Mutating a nanobody against a Naegleria EF1B exchange domain

The surface covered by the nanobody in this run spans several beta strands, the loops around them and one side of a helix, and it mixes aromatic, aliphatic and charged side chains. It belongs to a Naegleria protein containing the guanine nucleotide exchange domain of translation elongation factor EF1B beta/delta. Every structure and binding outcome here is a computer prediction, not a measurement.

Target sequence: MAPKITKSQLILLVKPDLPDGPEDETAEQMNQRMDQHLADLEKRIRDISIEFLEWGEIRKEDFAFGLKVLRVVATIHDDSKVSLDKVTGLFYNEEEDEPVMEGVSSCEVEAWNKL

Starting nanobody: QVQLVESGGGLVQAGGSLRLSCAASGFTSSFLIMAWYRQAPGKEREWVAAIISGDRLKKYADSVKGRFTISRDNAKNTVYLQMNSLKPEDTAVYYCYVDRLGEYWGQGTQVTVSA

Folding the sequences together gives this model.
Amino acid sequence: MAPKITKSQLILLVKPDLPDGPEDETAEQMNQRMDQHLADLEKRIRDISIEFLEWGEIRKEDFAFGLKVLRVVATIHDDSKVSLDKVTGLFYNEEEDEPVMEGVSSCEVEAWNKL
Amino acid sequence: QVQLVESGGGLVQAGGSLRLSCAASGFTSSFLIMAWYRQAPGKEREWVAAIISGDRLKKYADSVKGRFTISRDNAKNTVYLQMNSLKPEDTAVYYCYVDRLGEYWGQGTQVTVSA
Repeated sequence: MAPKITKSQLILLVKPDLPDGPEDETAEQMNQRMDQHLADLEKRIRDISIEFLEWGEIRKEDFAFGLKVLRVVATIHDDSKVSLDKVTGLFYNEEEDEPVMEGVSSCEVEAWNKL
Repeated sequence: QVQLVESGGGLVQAGGSLRLSCAASGFTSSFLIMAWYRQAPGKEREWVAAIISGDRLKKYADSVKGRFTISRDNAKNTVYLQMNSLKPEDTAVYYCYVDRLGEYWGQGTQVTVSA
């Protein structure tokens, strides 16, 4: 009888790197541009295919002052080649203090749960 | 490592002006929020002004609208708070705040407005 592969759930906060808009941009226009930016990020996240990594819910979440971030749920297989650091490293290189994914400013771990 | 150092506080008569500066080190990429908060004796800390990614989206507490201006100098990694038409009610310790891989706070600078 083969041992079961256990899984962990990761909840990540992916903060956007929103470029400057036009000088006369209204708050509503900025919000629409931010929503589109986050939608584009979600699409790029969904397009990442890595064995032992499954994307769950991805949704916009209010953060502060009307800004939004992406809350990303991922499931990884424990004891695989996919680790917490590999997943966060898709977005941000913490050792070099640099973004990895275009349009991302940072990635923070909100939760890590064994399943 | 992000470090925040405030300066520019002091004693000023009502109706006067002060310019606060917050020098940030360890910034290498954009971030969502730079802000000023203040805390008067015996009161809770409150936000005063925020500048959001893109330099063009600025928000102010109602009590300071029209009197205070937040700005940033990207070349110097410095955020400013220009405070005009100061009132005794503006007396507080003013704190710089940055969101970058978590929340960072400066040590505070005292502003005292005499009648």

Residues are numbered sequentially along each chain, not by an antibody scheme. A script chose the mutations, all in the nanobody, and each candidate was built on and compared with the best design so far, the current lead.

The first candidate carried Asp55Glu in CDR2. Asp55 had no assignable contacts, because the starting nanobody could not be placed reliably on the target. Predicted binding improved, and this became the current lead. Glu55 hydrogen-bonded through its backbone to target Asp20, although their negative charges lay close. The longer side chain may give the carboxylates more room to avoid each other.

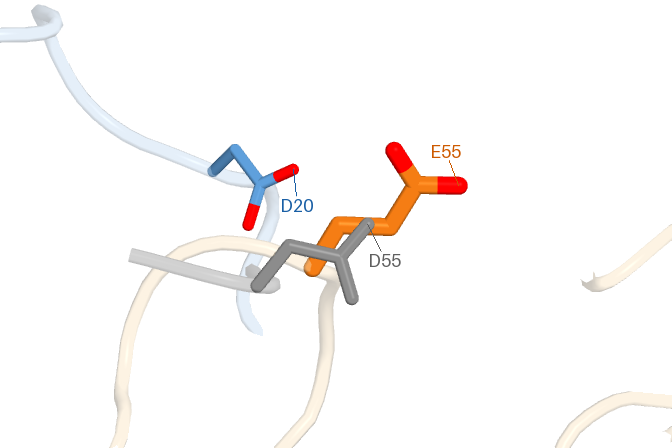
Asp55Glu beside target Asp20, with the old side chain gray, the new one orange and target residues blue. Each close-up shows one of several predicted models, with close polar atoms joined by dashes; the discussion ignores those that don't recur across predictions.

Next door, Arg56Phe replaced an arginine that lay against target Asp20 and Glu23 and hydrogen-bonded to Asp20 and the Gly21 backbone. The calculation disfavored it. Phe56 kept only the packing against Asp20, so in this setting the ring apparently could not make up for the lost polar contacts.

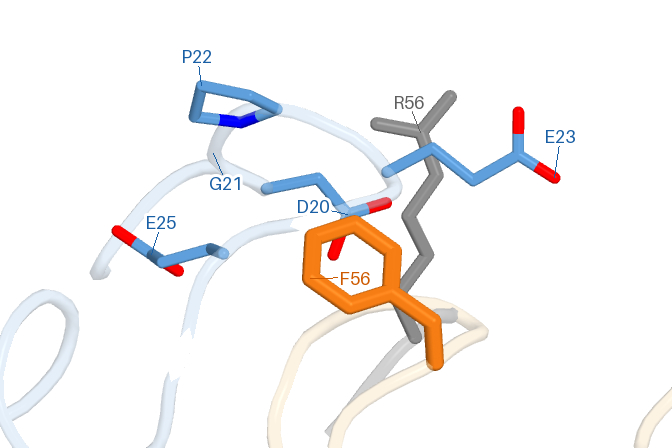
Arg56Phe with the target stretch from Asp20 to Glu23, and Glu25.

Leu57Thr shortened a CDR2 side chain that rested on Met30 of the target helix. Predicted binding was essentially unchanged, and the current lead stayed. Thr57 only grazed target Asp20 and Met30, but new packing of nanobody Ile33 on target Leu67 and nanobody Ser53 on target Leu18 may have compensated.

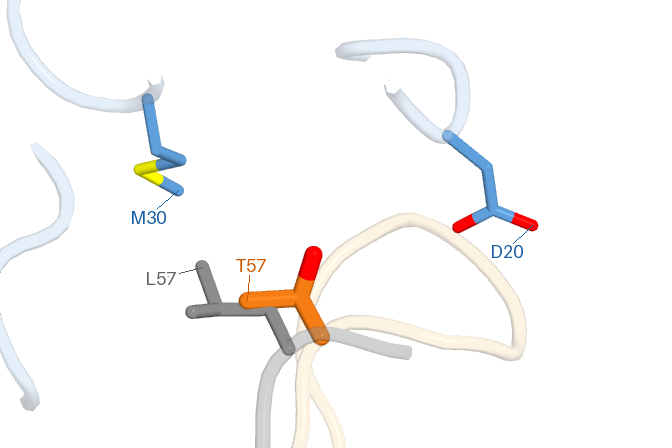
Leu57Thr near target Asp20 and Met30.

Ser53Met and Glu55His came together in CDR2, where Ser53 hydrogen-bonded to the backbone of target Leu18 and Glu55 to target Asp20. The pair was predicted to destabilize the complex severely, leaving no reliable pose. Methionine lacks the hydroxyl and may be too bulky against this loop, but the histidine could equally be responsible.

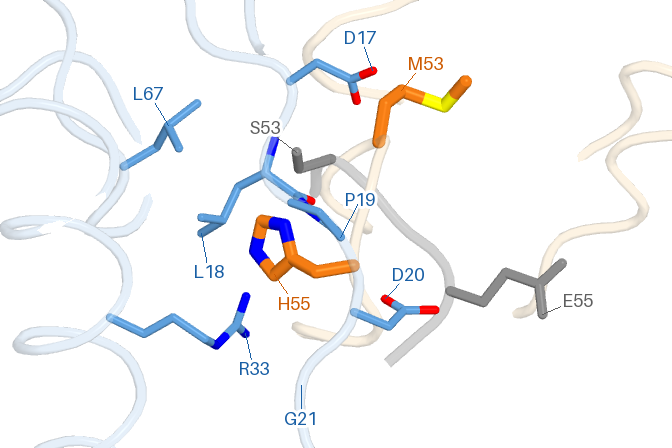
Ser53Met and Glu55His, overlaid on the earlier pose, with target Asp17 to Gly21, Arg33 and Leu67.

In CDR1, Ile33Phe enlarged a residue that sat on target Phe63 and Phe65. The modelled interaction got weaker. Phe33 kept both neighbors and also reached target Ala64, so the contacts offer no explanation for the loss.

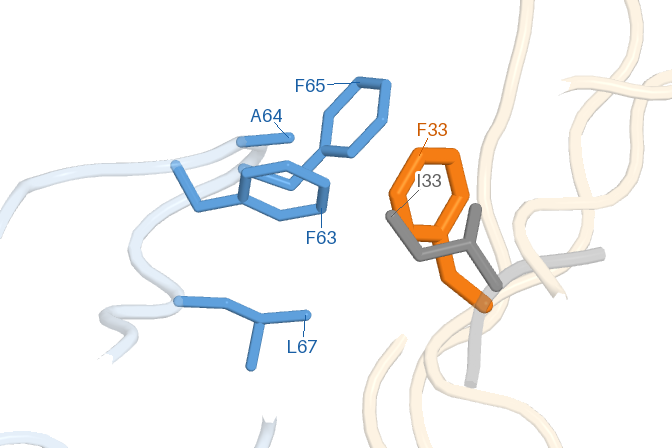
Ile33Phe among target Phe63, Ala64, Phe65 and Leu67.

The next candidate combined Leu57Thr with Asp99Glu in CDR3. Leu57 rested on target Met30, while Asp99 formed a salt bridge with target Lys15, packed against Phe63 and lay near the like charge of Glu108. This combination was favored and became the current lead. Both new residues kept those partners. Nearby, nanobody Arg100 gained a hydrogen bond to the target Ser105 backbone and Leu101 packed on target Glu108, while nanobody Gly102 lost its bond to Glu108. Since Thr57 alone had been neutral, the longer acid probably made the difference, perhaps by letting CDR3 settle differently.

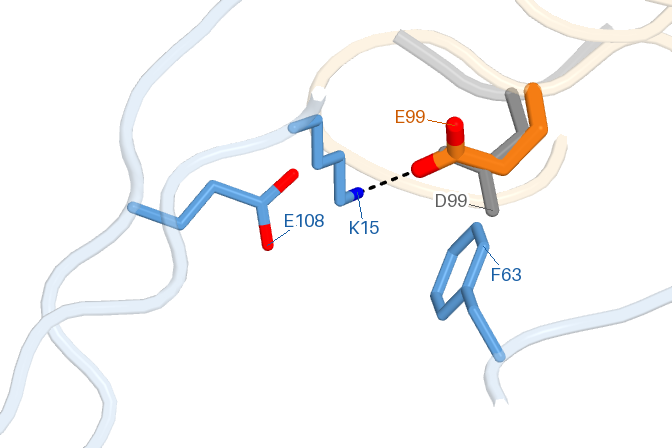
Asp99Glu with target Lys15, Phe63 and Glu108.

Ala35Ser in CDR1 and Lys59Asn in CDR2 both bordered target Phe65, which the alanine brushed and the lysine lay against. Predicted binding fell sharply, and the nanobody could no longer be placed with confidence. Short polar side chains may be poor company for that ring, though the two effects could not be separated.

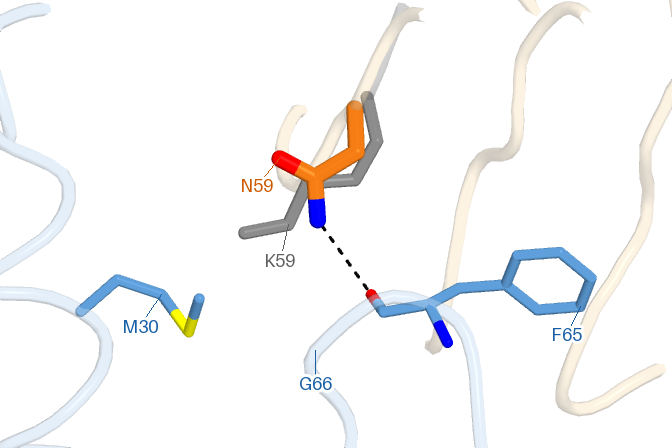
Lys59Asn near target Met30, Phe65 and Gly66.

Ser30Gly in CDR1 was paired with Leu101Arg in CDR3. Ser30 had no persistent contact, whereas Leu101 packed on target Tyr92 and Glu108 and bonded to Glu108 through its backbone. The modelled interaction got stronger, and both mutations entered the current lead. Arg101 kept that bond, lay against target Tyr92 and Ser106, formed a salt bridge with Glu94 and hydrogen-bonded to the Cys107 backbone, while nanobody Arg100 released target Ser105. A long cationic side chain suits this acidic edge and is the likelier cause, although Gly30, still out of contact, may have influenced its loop.

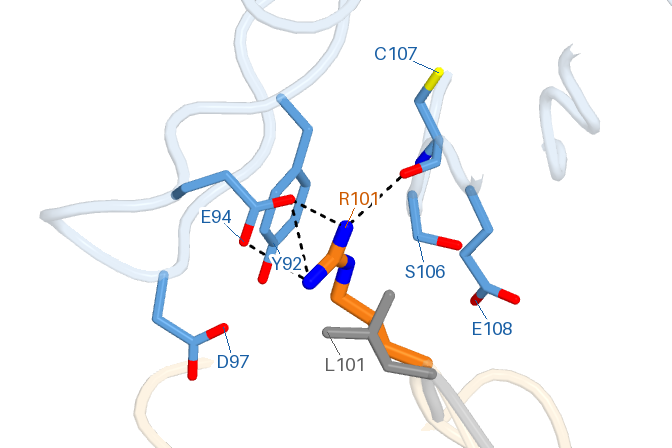
Leu101Arg with target Tyr92, Glu94, Asp97 and Ser106 to Glu108.

Ile52Leu and Lys59Tyr altered two CDR2 residues, the first packed on target Leu67 and the second by now only skimming target Met30 and Phe65. The calculation disfavored the pair. Tyr59 packed on Phe65 and bonded to its backbone, but Leu52 nearly lost Leu67, and nanobody Ser53 stopped packing on target Leu18. Those losses may have outweighed what the tyrosine added.

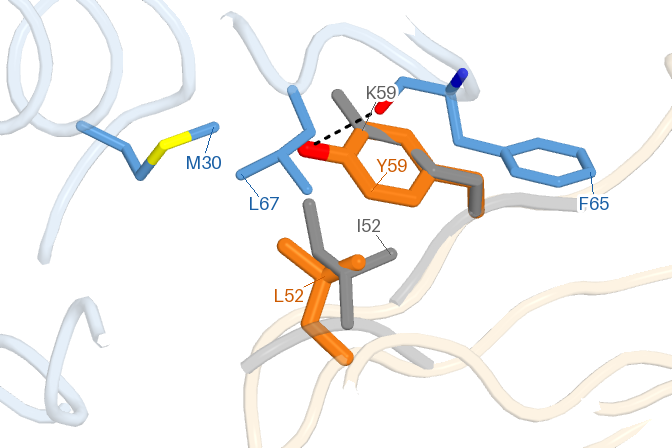
Ile52Leu and Lys59Tyr with target Met30, Phe65 and Leu67.

Glu55His was then tried with Arg100Gly. Glu55 had its backbone bond to target Asp20, and Arg100 hydrogen-bonded to target Tyr92 and held Asp97 by a salt bridge and a bond to its backbone. Together they were expected to hurt badly. His55 actually added a bond to Asp20, while Gly100 made only backbone bonds to target Lys15 and Ser106. Nanobody Arg101 picked up Asp97 but lost target Cys107. The missing arginine looked the likelier cause, though it was not isolated here.

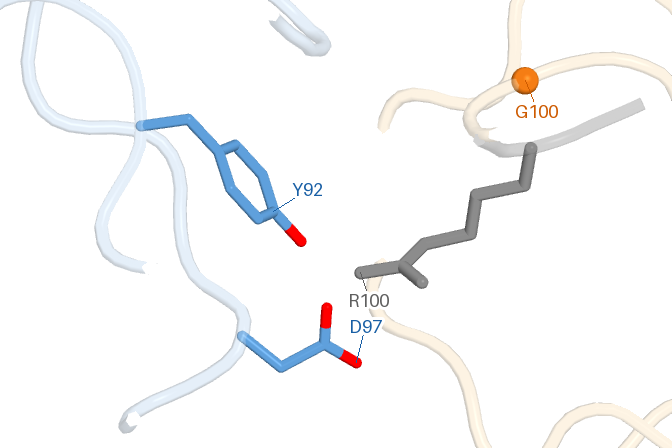
Arg100Gly beside target Tyr92 and Asp97.

Another candidate joined Gly54Ala in CDR2 with Arg101Leu. Gly54 lightly touched target Leu18 and Asp20, and Arg101 engaged target Tyr92, Glu94 and Ser106 through Glu108. Predicted binding was greatly reduced. Ala54 just brushed Leu18, and Leu101 was left with packing on Glu108. This fitted a need for arginine at 101, but a methyl group at 54 could also have strained CDR2.

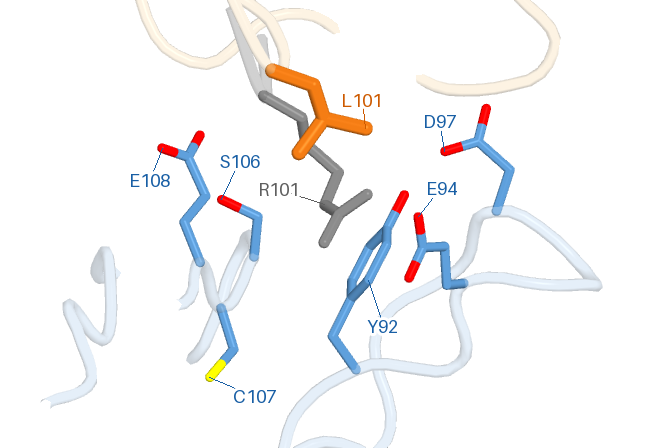
Arg101Leu with target Tyr92, Glu94, Asp97 and Ser106 to Glu108.

Ser53Ala and Arg56Ser trimmed two CDR2 side chains. Ser53 packed on target Leu18 and bonded to its backbone, while Arg56 contacted target Asp20, Gly21 and Glu23. The modelled interaction weakened. Ala53 kept the packing without the hydrogen bond. Ser56 still touched Asp20 and bonded to Gly21, but lost Glu23 and the backbone bond to Asp20. Either change could have loosened the hold on this loop.

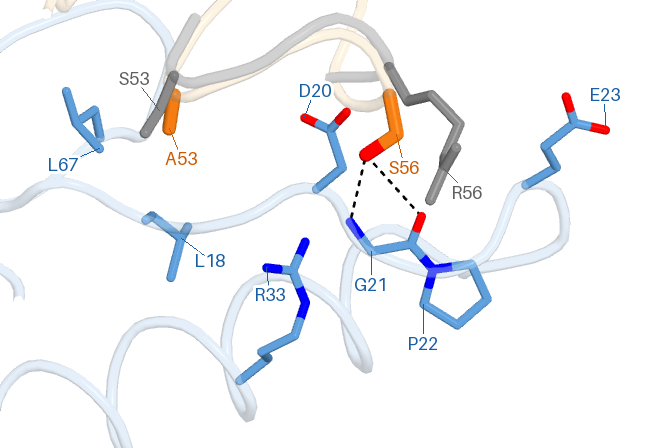
Ser53Ala and Arg56Ser with target Leu18, Asp20 to Glu23, Arg33 and Leu67.

Arg56Phe was tested on this newer lead, where the arginine still contacted target Asp20, Gly21 and Glu23. It was predicted to destabilize the complex. This time Phe56 retained the backbone bond to Asp20 and the packing on Asp20 and Glu23, and nanobody Ile52 reached target Phe65. The bond to Gly21 was gone, however, as was a positive charge that plausibly suited the acidic loop.

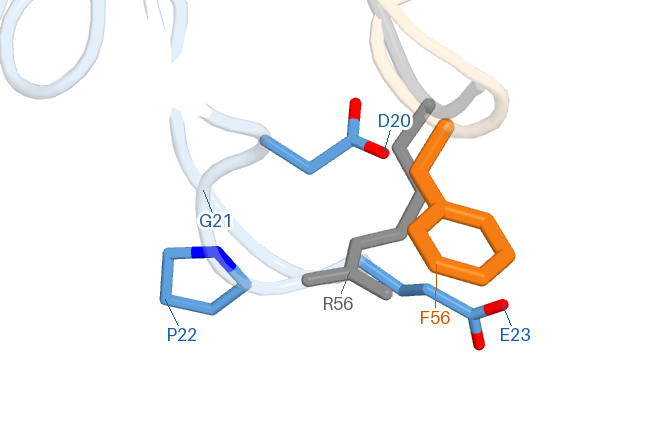
Arg56Phe against target Asp20, Gly21, Pro22 and Glu23.

Ile33Phe and Arg56Phe were then combined, replacing the isoleucine on target Phe63 and Phe65 and the arginine along target Asp20 to Glu23. Predicted binding improved, and the double mutant became the current lead, although each mutation had been disfavored alone. Phe33 spread over target Phe63, Ala64, Phe65 and Leu67, and Phe56 added target Pro22 to its packing. Nanobody Leu32 reached target Pro16, and nanobody Ser53 and Thr57 gained hydrogen bonds to target Asp20, though Ser53 no longer packed on Leu18. The rings may together support a slightly different seating, bearing in mind that Phe33 alone had been tested only on an earlier lead.

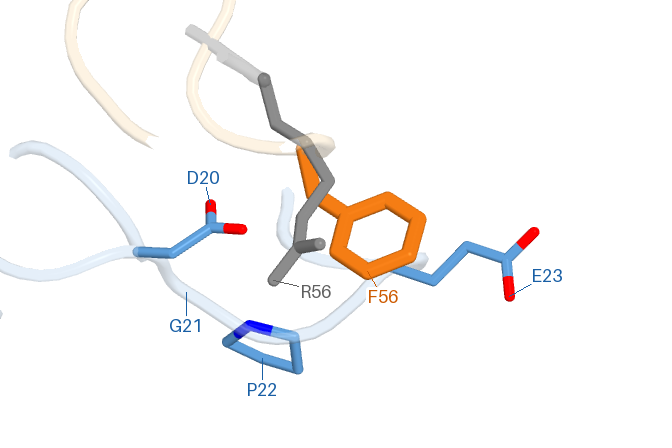
Arg56Phe, from the double mutant, with target Asp20 to Glu23.

Thr57Leu and Glu99Asp restored two starting residues. Thr57 now hydrogen-bonded to target Asp20, Gly21 and Arg33 as well as packing on Met30, and Glu99 still paired with target Lys15 beside Phe63. The calculation strongly disfavored the reversal and found no dependable pose. Leucine cannot make threonine's side-chain hydrogen bonds, and aspartate has less reach, so both may have contributed.

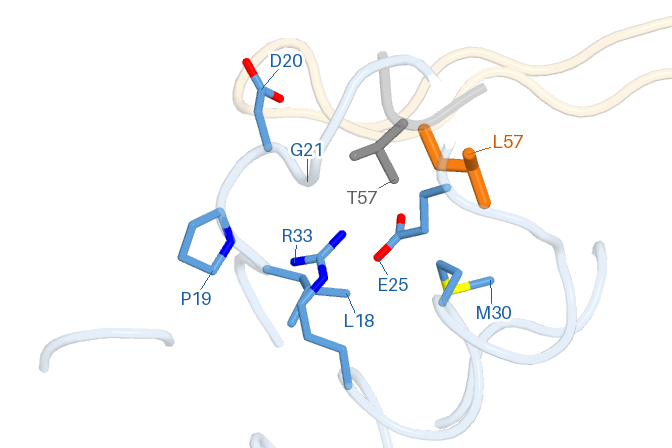
Thr57Leu with target Leu18 to Gly21, Glu25, Met30 and Arg33.

Phe56Leu exchanged the ring lying on target Asp20, Pro22 and Glu23 for a smaller aliphatic group. It was expected to hurt binding. Leu56 kept Asp20 and Glu23 but missed Pro22, and nanobody Ser53 and Thr57 lost their hydrogen bonds to Asp20. In this lead, the ring seemed to hold the loop in place for its neighbors.

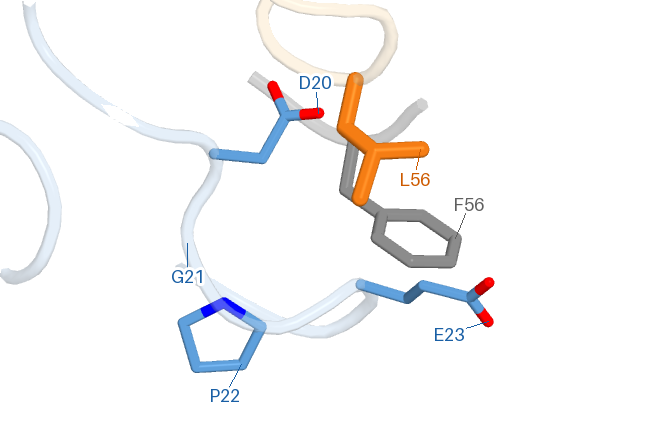
Phe56Leu against target Asp20, Gly21, Pro22 and Glu23.

Arg100Leu changed only the CDR3 arginine bonded to target Tyr92 and Asp97. The modelled interaction became much weaker. Like the earlier glycine, Leu100 made only backbone bonds to target Lys15 and Ser106, and nanobody Arg101 again gained target Asp97 while losing Cys107. Hydrophobic bulk apparently could not replace the guanidinium group, nor could one arginine do the work of both.

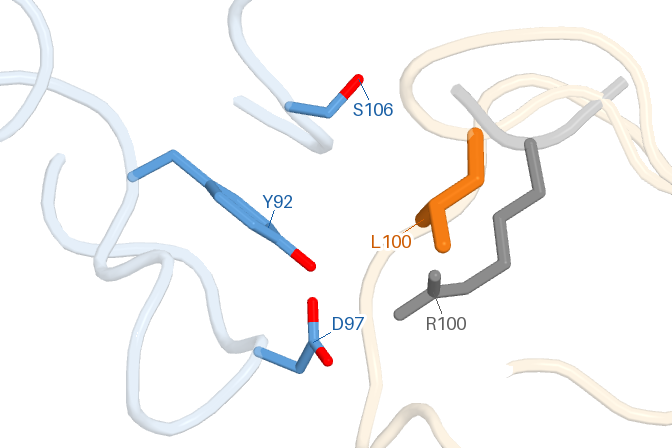
Arg100Leu near target Tyr92, Asp97 and Ser106.

Leu32Ser altered a CDR1 residue nestled among target Lys15, Pro16, Phe63 and Leu67. Predicted binding dropped steeply. Ser32 made no lasting contact, and nanobody Phe33 lost target Ala64. New contacts from nanobody Thr28 to target Asp97, and from nanobody Ala35 and Tyr37 to target Phe65, did not compensate. Serine was probably too small and polar to fill this largely nonpolar site.

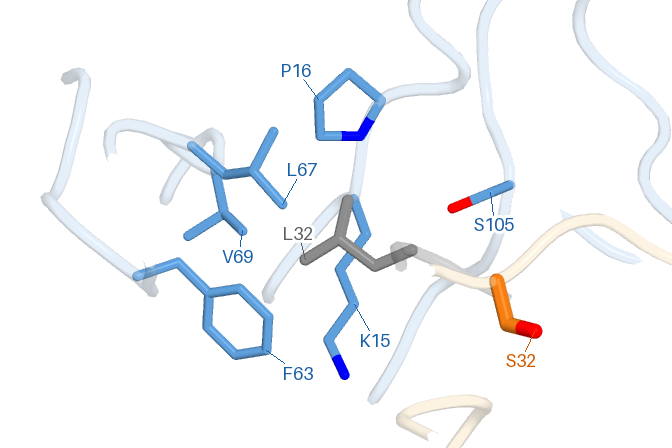
Leu32Ser among target Lys15, Pro16, Phe63, Leu67, Val69 and Ser105.

The best design was therefore the lead that acquired both phenylalanines, carrying Ser30Gly, Ile33Phe, Asp55Glu, Arg56Phe, Leu57Thr, Asp99Glu and Leu101Arg. Its predicted binding was far better than that of the starting nanobody, and its interface was modelled with confidence.

Final nanobody: QVQLVESGGGLVQAGGSLRLSCAASGFTSGFLFMAWYRQAPGKEREWVAAIISGEFTKKYADSVKGRFTISRDNAKNTVYLQMNSLKPEDTAVYYCYVERRGEYWGQGTQVTVSA

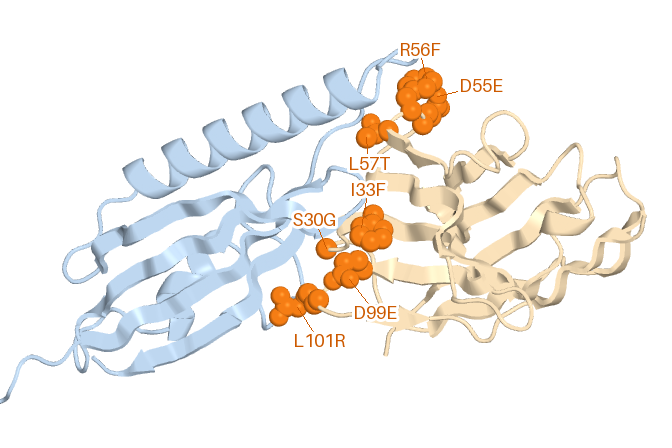
The whole final complex, with the target pale blue, the nanobody pale orange and side chains that differ from the start as orange spheres.

For this target, the predictions favored nonpolar cover over Phe63, Phe65 and Leu67, supplied by nanobody Leu32 and Phe33 with Trp47, Ala50, Ile52 and the stem of Lys59. Along the target loop from Leu18 to Glu23, they favored small hydroxyl-bearing residues at nanobody positions 53 and 57, glutamate over aspartate at 55, and phenylalanine at 56 when accompanied by Phe33; without it, arginine did better. In CDR3 they favored complementary charges, with Glu99 facing target Lys15, and Arg100 and Arg101 facing target Asp97 and Glu94 beside Tyr92.

The clearest things to avoid, by these calculations, were a small polar residue at nanobody position 32, loss of the arginine at 100 and a smaller side chain in place of Phe56. Removing Arg101, reverting 57 and 99, and putting short polar residues beside target Phe65 also fared poorly, though only paired mutations tested them.